Researcher: The target is a bacterial DUF503 domain-containing protein: MSVSFSEEMNAGICRIKLHLSESQSLKDKRRIVKSIISRLRSQYNISIAEVDDQDLWQLITLGIACVSNQNHHVDETLSKVMSFIAKNYPELEIVDQDVEILSAP

The starting nanobody, numbered sequentially along its chain, is: QVQLQESGGGLVQPGSSLRLSCAASGFLFEFLNMHWVRQAPGKGPEWVSIIRWTDGSTNYATSVKGRFSISRDNPSKTLYLQMNSLRPEDSAVYYCARGSLGFSVEELMNNSKYRGQGTQVTVSS

Predicted complex (target, then binder):
Amino acid sequence: MSVSFSEEMNAGICRIKLHLSESQSLKDKRRIVKSIISRLRSQYNISIAEVDDQDLWQLITLGIACVSNQNHHVDETLSKVMSFIAKNYPELEIVDQDVEILSAP
Amino acid sequence: QVQLQESGGGLVQPGSSLRLSCAASGFLFEFLNMHWVRQAPGKGPEWVSIIRWTDGSTNYATSVKGRFSISRDNPSKTLYLQMNSLRPEDSAVYYCARGSLGFSVEELMNNSKYRGQGTQVTVSS
């Protein structure tokens, strides 16, 4: 394996869809979404927002972006985010996610 | 972009074994449940098996229970299906798919984001 330094910027974009497994109200969902966003923003160098399903009680769709000069750092950050959600929000199920990594000059 | 690529299918005799593989990319493989789904010509899709990401627990369709075994290797981002004691009625295109139990088999099959292109298994004498 060769390790190379790149002057290129790498960005990771992740879309995560979560399902609330318990009976929830829209008020309870919004509280959980605010909590997730606040805690992830404070612990990781990411941009994060709810990007879809705002009016649905049992679905949360989050968009996450992070920037690094190394692709493996982008993957590591996104994996830590997923582990954080799974560990700290057991009432949620991760039902879908996708990741795109972009290189820019 | 999500990619799932199945391999390992073929033409075999009844009673034979095959092991299917599915290579995954474009998502965090270790954080999603994975499925096998199959579709024979002229029939609707049939769910075969699931492996959960949280604890590795598995479940199977009644038609394959005891003969098929699903497994995953998170470091290599690969899903497997070990198929033993194959029967002619197991002949189908086998697809690996990702997603929760909240997705119907039709939703998984109708969206290429959730499944691969499939690998053909043909069991005949």

Modeller: All structures and binding changes here come from computational prediction, with nothing measured in the lab.

Researcher: In the model, does the binder edit L28I tighten or loosen the complex?

Modeller: Neither; predicted binding is about the same. L28, in CDR1, rests against target L78, M82, Q97 and V99. Isoleucine trades L78 and V99 for S79 and keeps the backbone hydrogen bond to Q97. Binder G26 loses a hydrogen bond while E30 and W53 gain them, so the changes may cancel. The parent sequence keeps leucine.

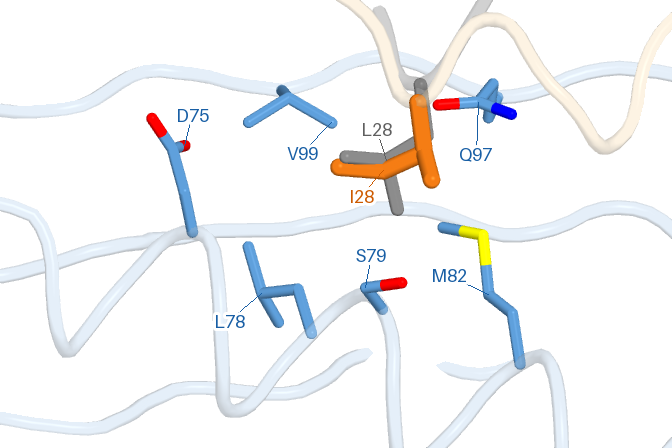
L28I beside target L78, M82 and Q97, with the old side chain gray, the new one orange and target residues blue. The close-ups each come from a single predicted structure, whose polar contacts are dashed; the discussion ignores those that don't recur across predictions.

Researcher: If R98H were the only difference from the parent sequence, would binding remain the same?

Modeller: No, it is predicted to decrease. R98, in CDR3, forms a salt bridge with target D96 and a hydrogen bond to the backbone of Q97. The mutant has no reliable placement; histidine, shorter and mostly uncharged, probably cannot replace those bonds.

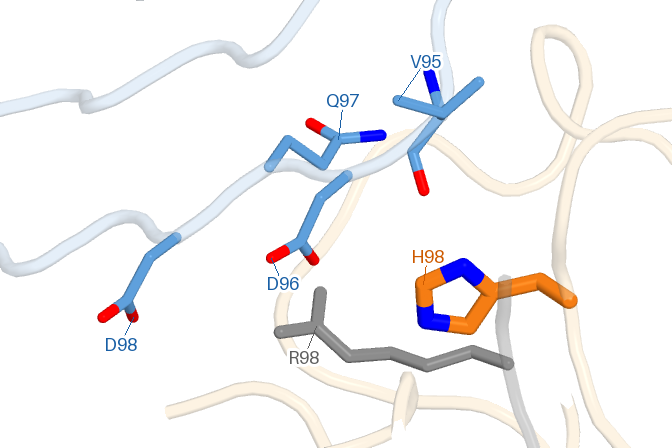
R98H beside target D96, Q97 and D98.

Researcher: Would R98L tighten or loosen the grip?

Modeller: Loosen it, in the prediction, and the binding geometry is uncertain. Leucine's side chain offers neither charge for target D96 nor a hydrogen bond for Q97, again suggesting a need for arginine's long, positive side chain.

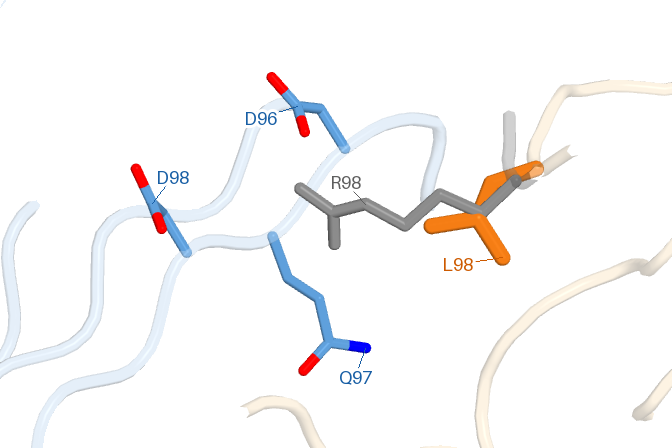
R98L beside target D96, Q97 and D98.

Researcher: Does F27L do anything to binding at all?

Modeller: Not really; it is predicted to be neutral. F27, in CDR1, touches target Q97, whereas leucine makes no lasting contact. Binder G26 and L32 also lose contacts with target V99 and D96, respectively, apparently at little cost. F27 stays.

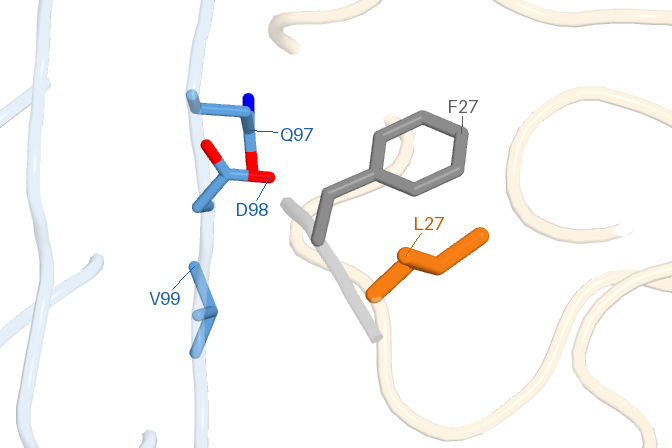
F27L near target Q97, D98 and V99.

Researcher: Does F31H cost us anything?

Modeller: Yes, modelled binding falls. F31, in CDR1, lies against S79, M82 and S83 on the target helix. The mutant cannot be placed with confidence, but a smaller, more polar ring plausibly covers that methionine less well.

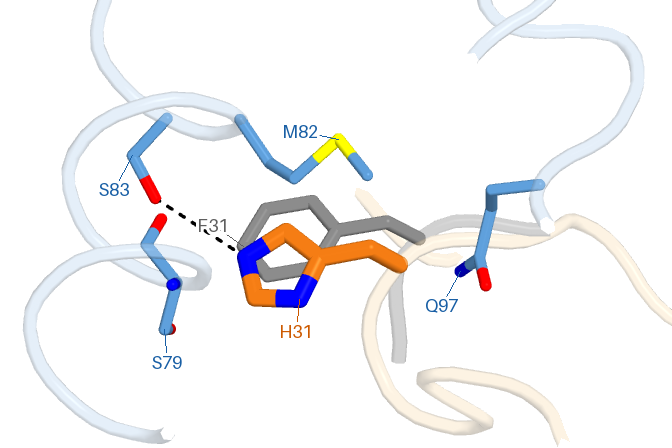
F31H beside target S79, M82 and S83.

Researcher: Does S100L tighten or loosen the modelled complex?

Modeller: It loosens it. S100, in CDR3, sits against target V95. Leucine might seem a natural partner for valine, but no dependable arrangement emerges, perhaps because there is room only for a small side chain.

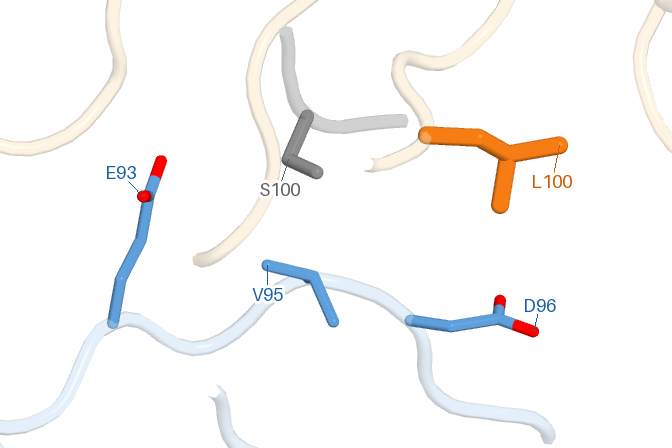
S100L near target E93, V95 and D96.

Researcher: With F27W alone, would binding remain the same?

Modeller: No, it is expected to decrease. Phenylalanine touches target Q97, and where tryptophan would sit is unclear. Since leucine is tolerated, the extra bulk is a possible cause.

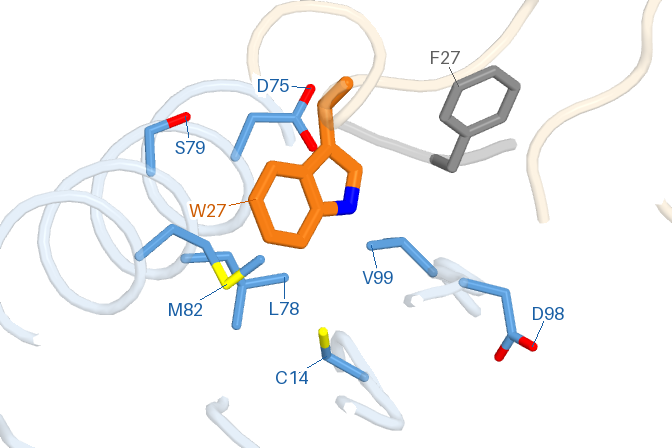
F27W laid onto the parent sequence's pose, near target M82, D98 and V99.

Researcher: Would F31G tighten or loosen the grip?

Modeller: Loosen it, according to the model, which finds no convincing fit. Glycine removes the ring covering target S79, M82 and S83, and may also make the loop more flexible.

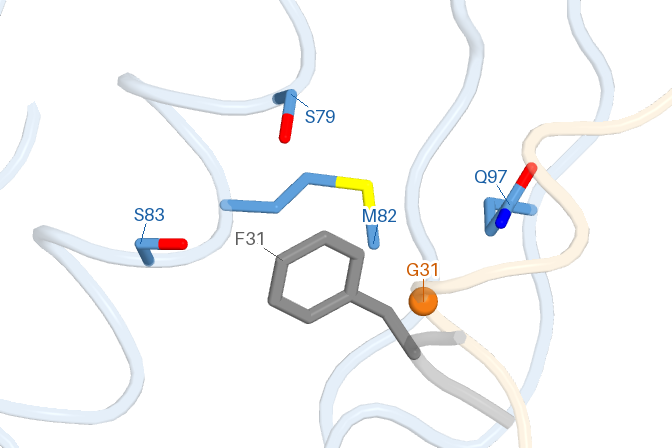
F31G beside target S79, M82 and S83.

Researcher: Does L28Y do anything to binding?

Modeller: Yes, it strengthens predicted binding. Tyrosine keeps leucine's contacts, extends to target D75 and S79, and hydrogen-bonds to both the side chain and backbone of D75. Its ring and hydroxyl seem to suit a nonpolar patch with a polar far end. Elsewhere, binder N33 and R52 engage target E93, while binder G26 loses its bond to target V99. Y28 joins the parent sequence.

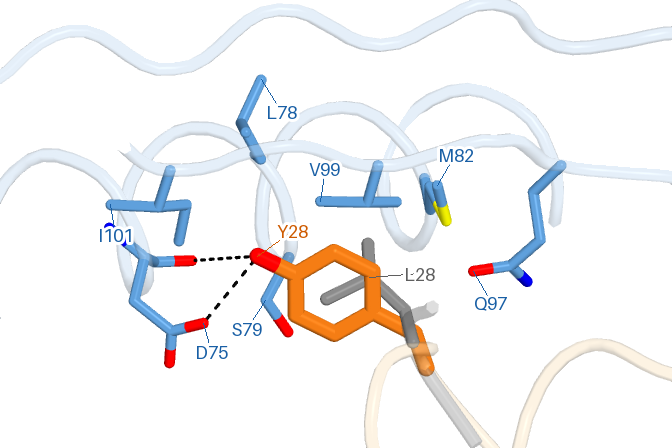
L28Y beside target D75, L78, M82 and V99.

Researcher: Does G102L cost us anything?

Modeller: No, the model predicts a gain. G102, in CDR3, has no stable target contact, while leucine reaches H19 on a target strand. Binder F103 also meets target D96, although binder R52 loses its salt bridge to target E93. The added packing probably outweighs that loss, and L102 is carried forward.

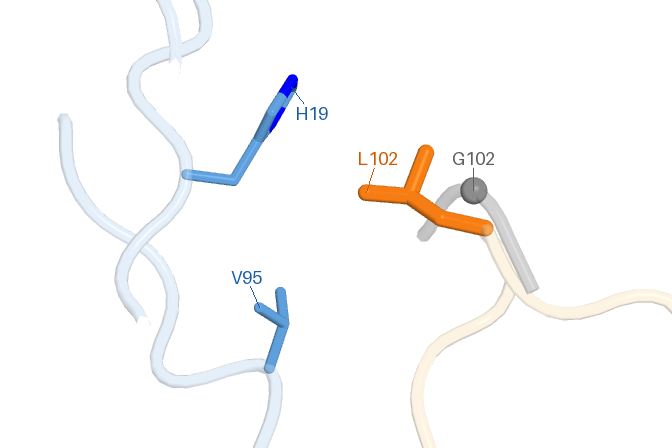
G102L near target H19 and V95.

Researcher: In the model, does Y28Q tighten or loosen the complex?

Modeller: It loosens it greatly, leaving no trustworthy pose. Glutamine can form hydrogen bonds, but presumably cannot replace the ring lying against target L78, M82 and V99.

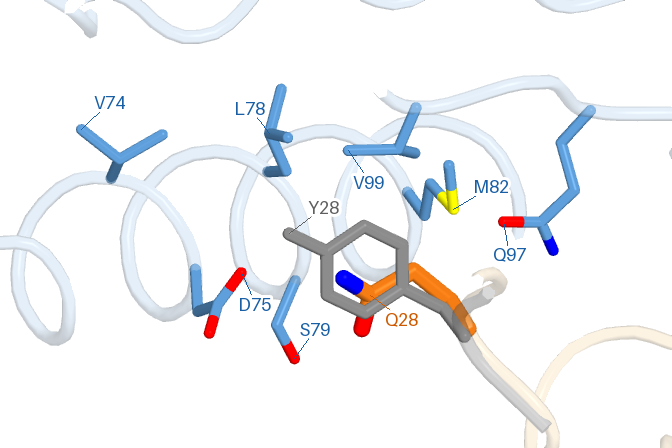
Y28Q beside target D75, L78 and M82.

Researcher: If F31D were the only change, would binding hold?

Modeller: No, predicted binding drops sharply. In this parent sequence, F31 contacts target M82, S83 and I94. The mutant's placement is unresolved, but burying a negative charge against methionine and isoleucine is likely to be costly.

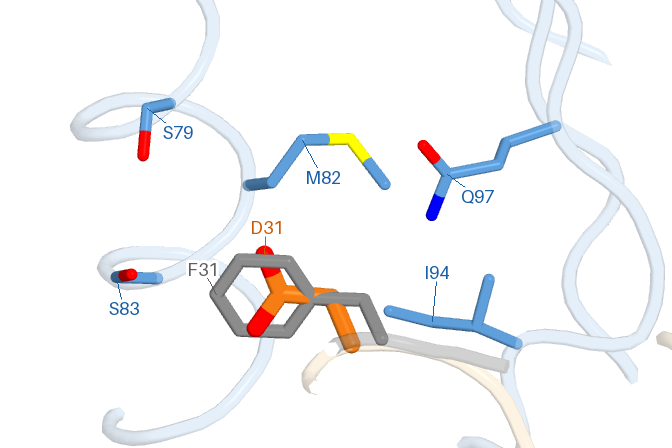
F31D beside target M82, S83 and I94.

Researcher: Would Y28L tighten or loosen the grip?

Modeller: Loosen it considerably, the model says. Leucine still touches target L78, M82 and V99, and binder G26 regains its backbone bond. However, the hydrogen bonds to target D75 vanish, as does the one from binder W53 to target I94. Nonpolar packing alone appears to be a poor substitute for tyrosine.

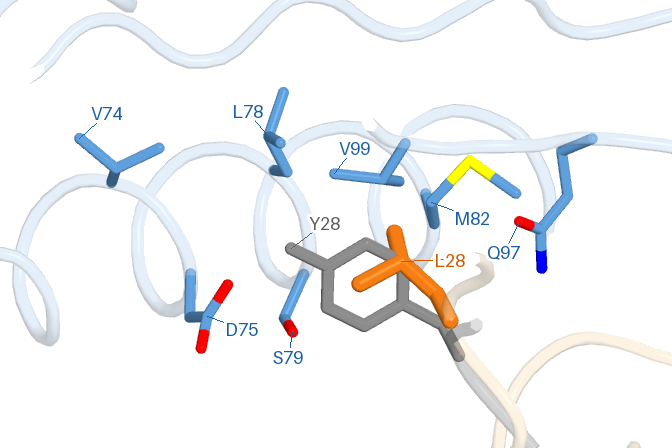
Y28L beside target D75, L78, M82 and V99.

Researcher: Does S100E affect binding at all?

Modeller: Yes, it weakens computed binding. Glutamate keeps serine's contact with target V95 but brings a negative charge close to target E93. Binder T54 gains a contact with that E93, while binder F103 leaves target D96. Repulsion may contribute, and the leucine result suggests that size matters too.

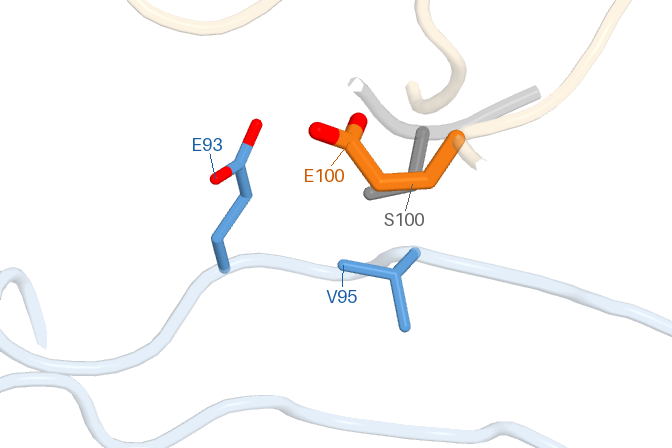
S100E near target E93 and V95.

Researcher: Does Y28R cost us anything?

Modeller: Yes, a great deal of predicted binding. Arginine could in principle pair with target D75, yet no credible complex emerges. A flexible, charged chain probably suits target L78, M82 and V99 much less than tyrosine's ring does.

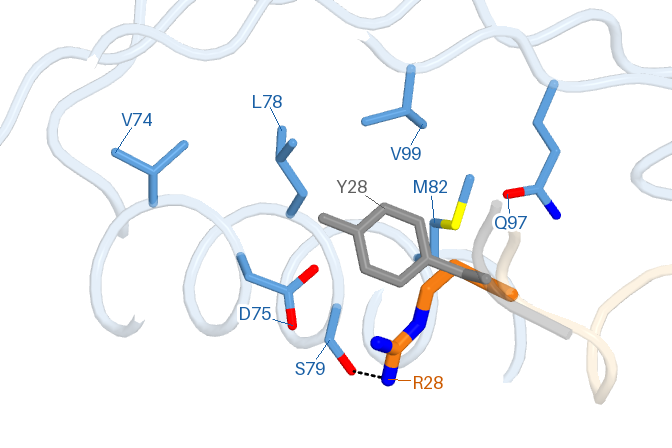
Y28R beside target D75, L78 and M82.

Researcher: Does F31M tighten or loosen the modelled complex?

Modeller: It loosens it markedly, and the new contacts cannot be read reliably. Methionine is nonpolar too, so the surface around target M82, S83 and I94 seems to need phenylalanine's flat, rigid shape as well.

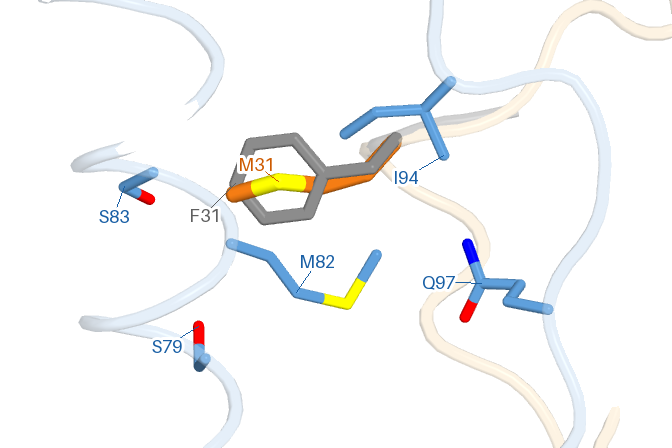
F31M beside target M82, S83 and I94.

Researcher: With W53Y as the only difference, would binding remain the same?

Modeller: No, it is predicted to increase. W53, in CDR2, touches target A86, E93 and I94 and hydrogen-bonds to the I94 backbone. Tyrosine keeps all but A86. Binder F31 shifts from target I94 to A86 and gains a backbone hydrogen bond to Q97, while binder F103 leaves target D96. The smaller ring may let CDR1 settle better. Y53 enters the parent sequence.

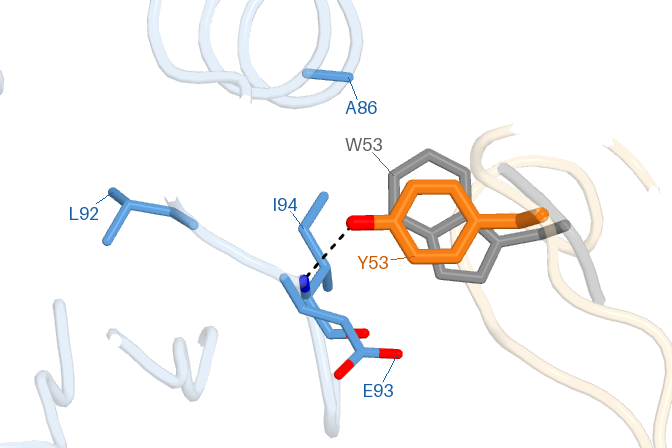
W53Y beside target A86, E93 and I94.

Researcher: Would Y53A tighten or loosen the grip?

Modeller: Loosen it, by prediction. Alanine gives up tyrosine's contacts with target E93 and I94, and binder F31 loses its bond to target Q97. A methyl group is apparently too short to reach the strand.

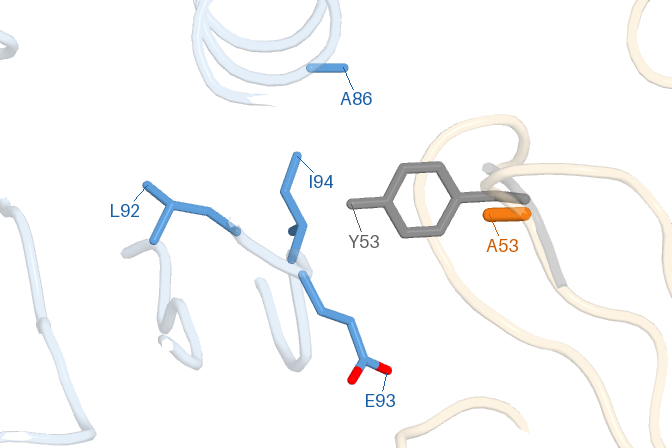
Y53A near target A86, E93 and I94.

Researcher: Does Y28D cost us anything?

Modeller: Yes, the predicted loss is large, with no clear binding mode. Aspartate removes the ring from target L78, M82 and V99 and could repel target D75, tyrosine's hydrogen-bond partner.

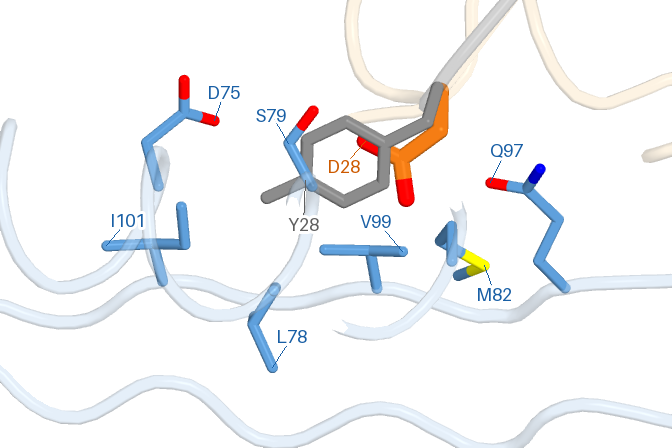
Y28D laid onto the parent sequence's pose, near target D75, L78 and M82.

Researcher: Which mutant ranks highest overall?

Modeller: The one combining L28Y, G102L and W53Y, which has a confidently modelled interface and is predicted to bind far better than the start: QVQLQESGGGLVQPGSSLRLSCAASGFYFEFLNMHWVRQAPGKGPEWVSIIRYTDGSTNYATSVKGRFSISRDNPSKTLYLQMNSLRPEDSAVYYCARGSLLFSVEELMNNSKYRGQGTQVTVSS

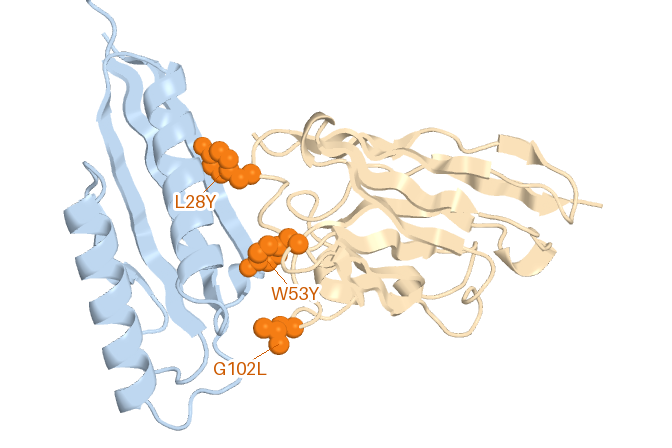
The whole final complex, with the target pale blue, the binder pale orange and binder Y28, Y53 and L102 as orange spheres.

Researcher: What does this target want from a binder?

Modeller: The predictions favor aromatic rings across its helix and the neighboring strand. Binder Y28 covers target L78, M82 and V99 while bonding to D75, binder F31 lies on target M82, S83 and A86, and binder Y53 bonds to the backbone of target I94. In CDR3, they favor arginine at 98 facing target D96 and D98, a small serine at 100 beside target V95, and leucine at 102 against target H19. Binder L32, N33, K113 and Y114 also line the strand, though no edit tests them.

The predictions argue against losing the rings at binder positions 28, 31 and 53, or putting charge at 28 or 31. They also disfavor histidine at 31, histidine or leucine at 98, bulky or acidic side chains at 100, and tryptophan at 27, where phenylalanine or leucine serves.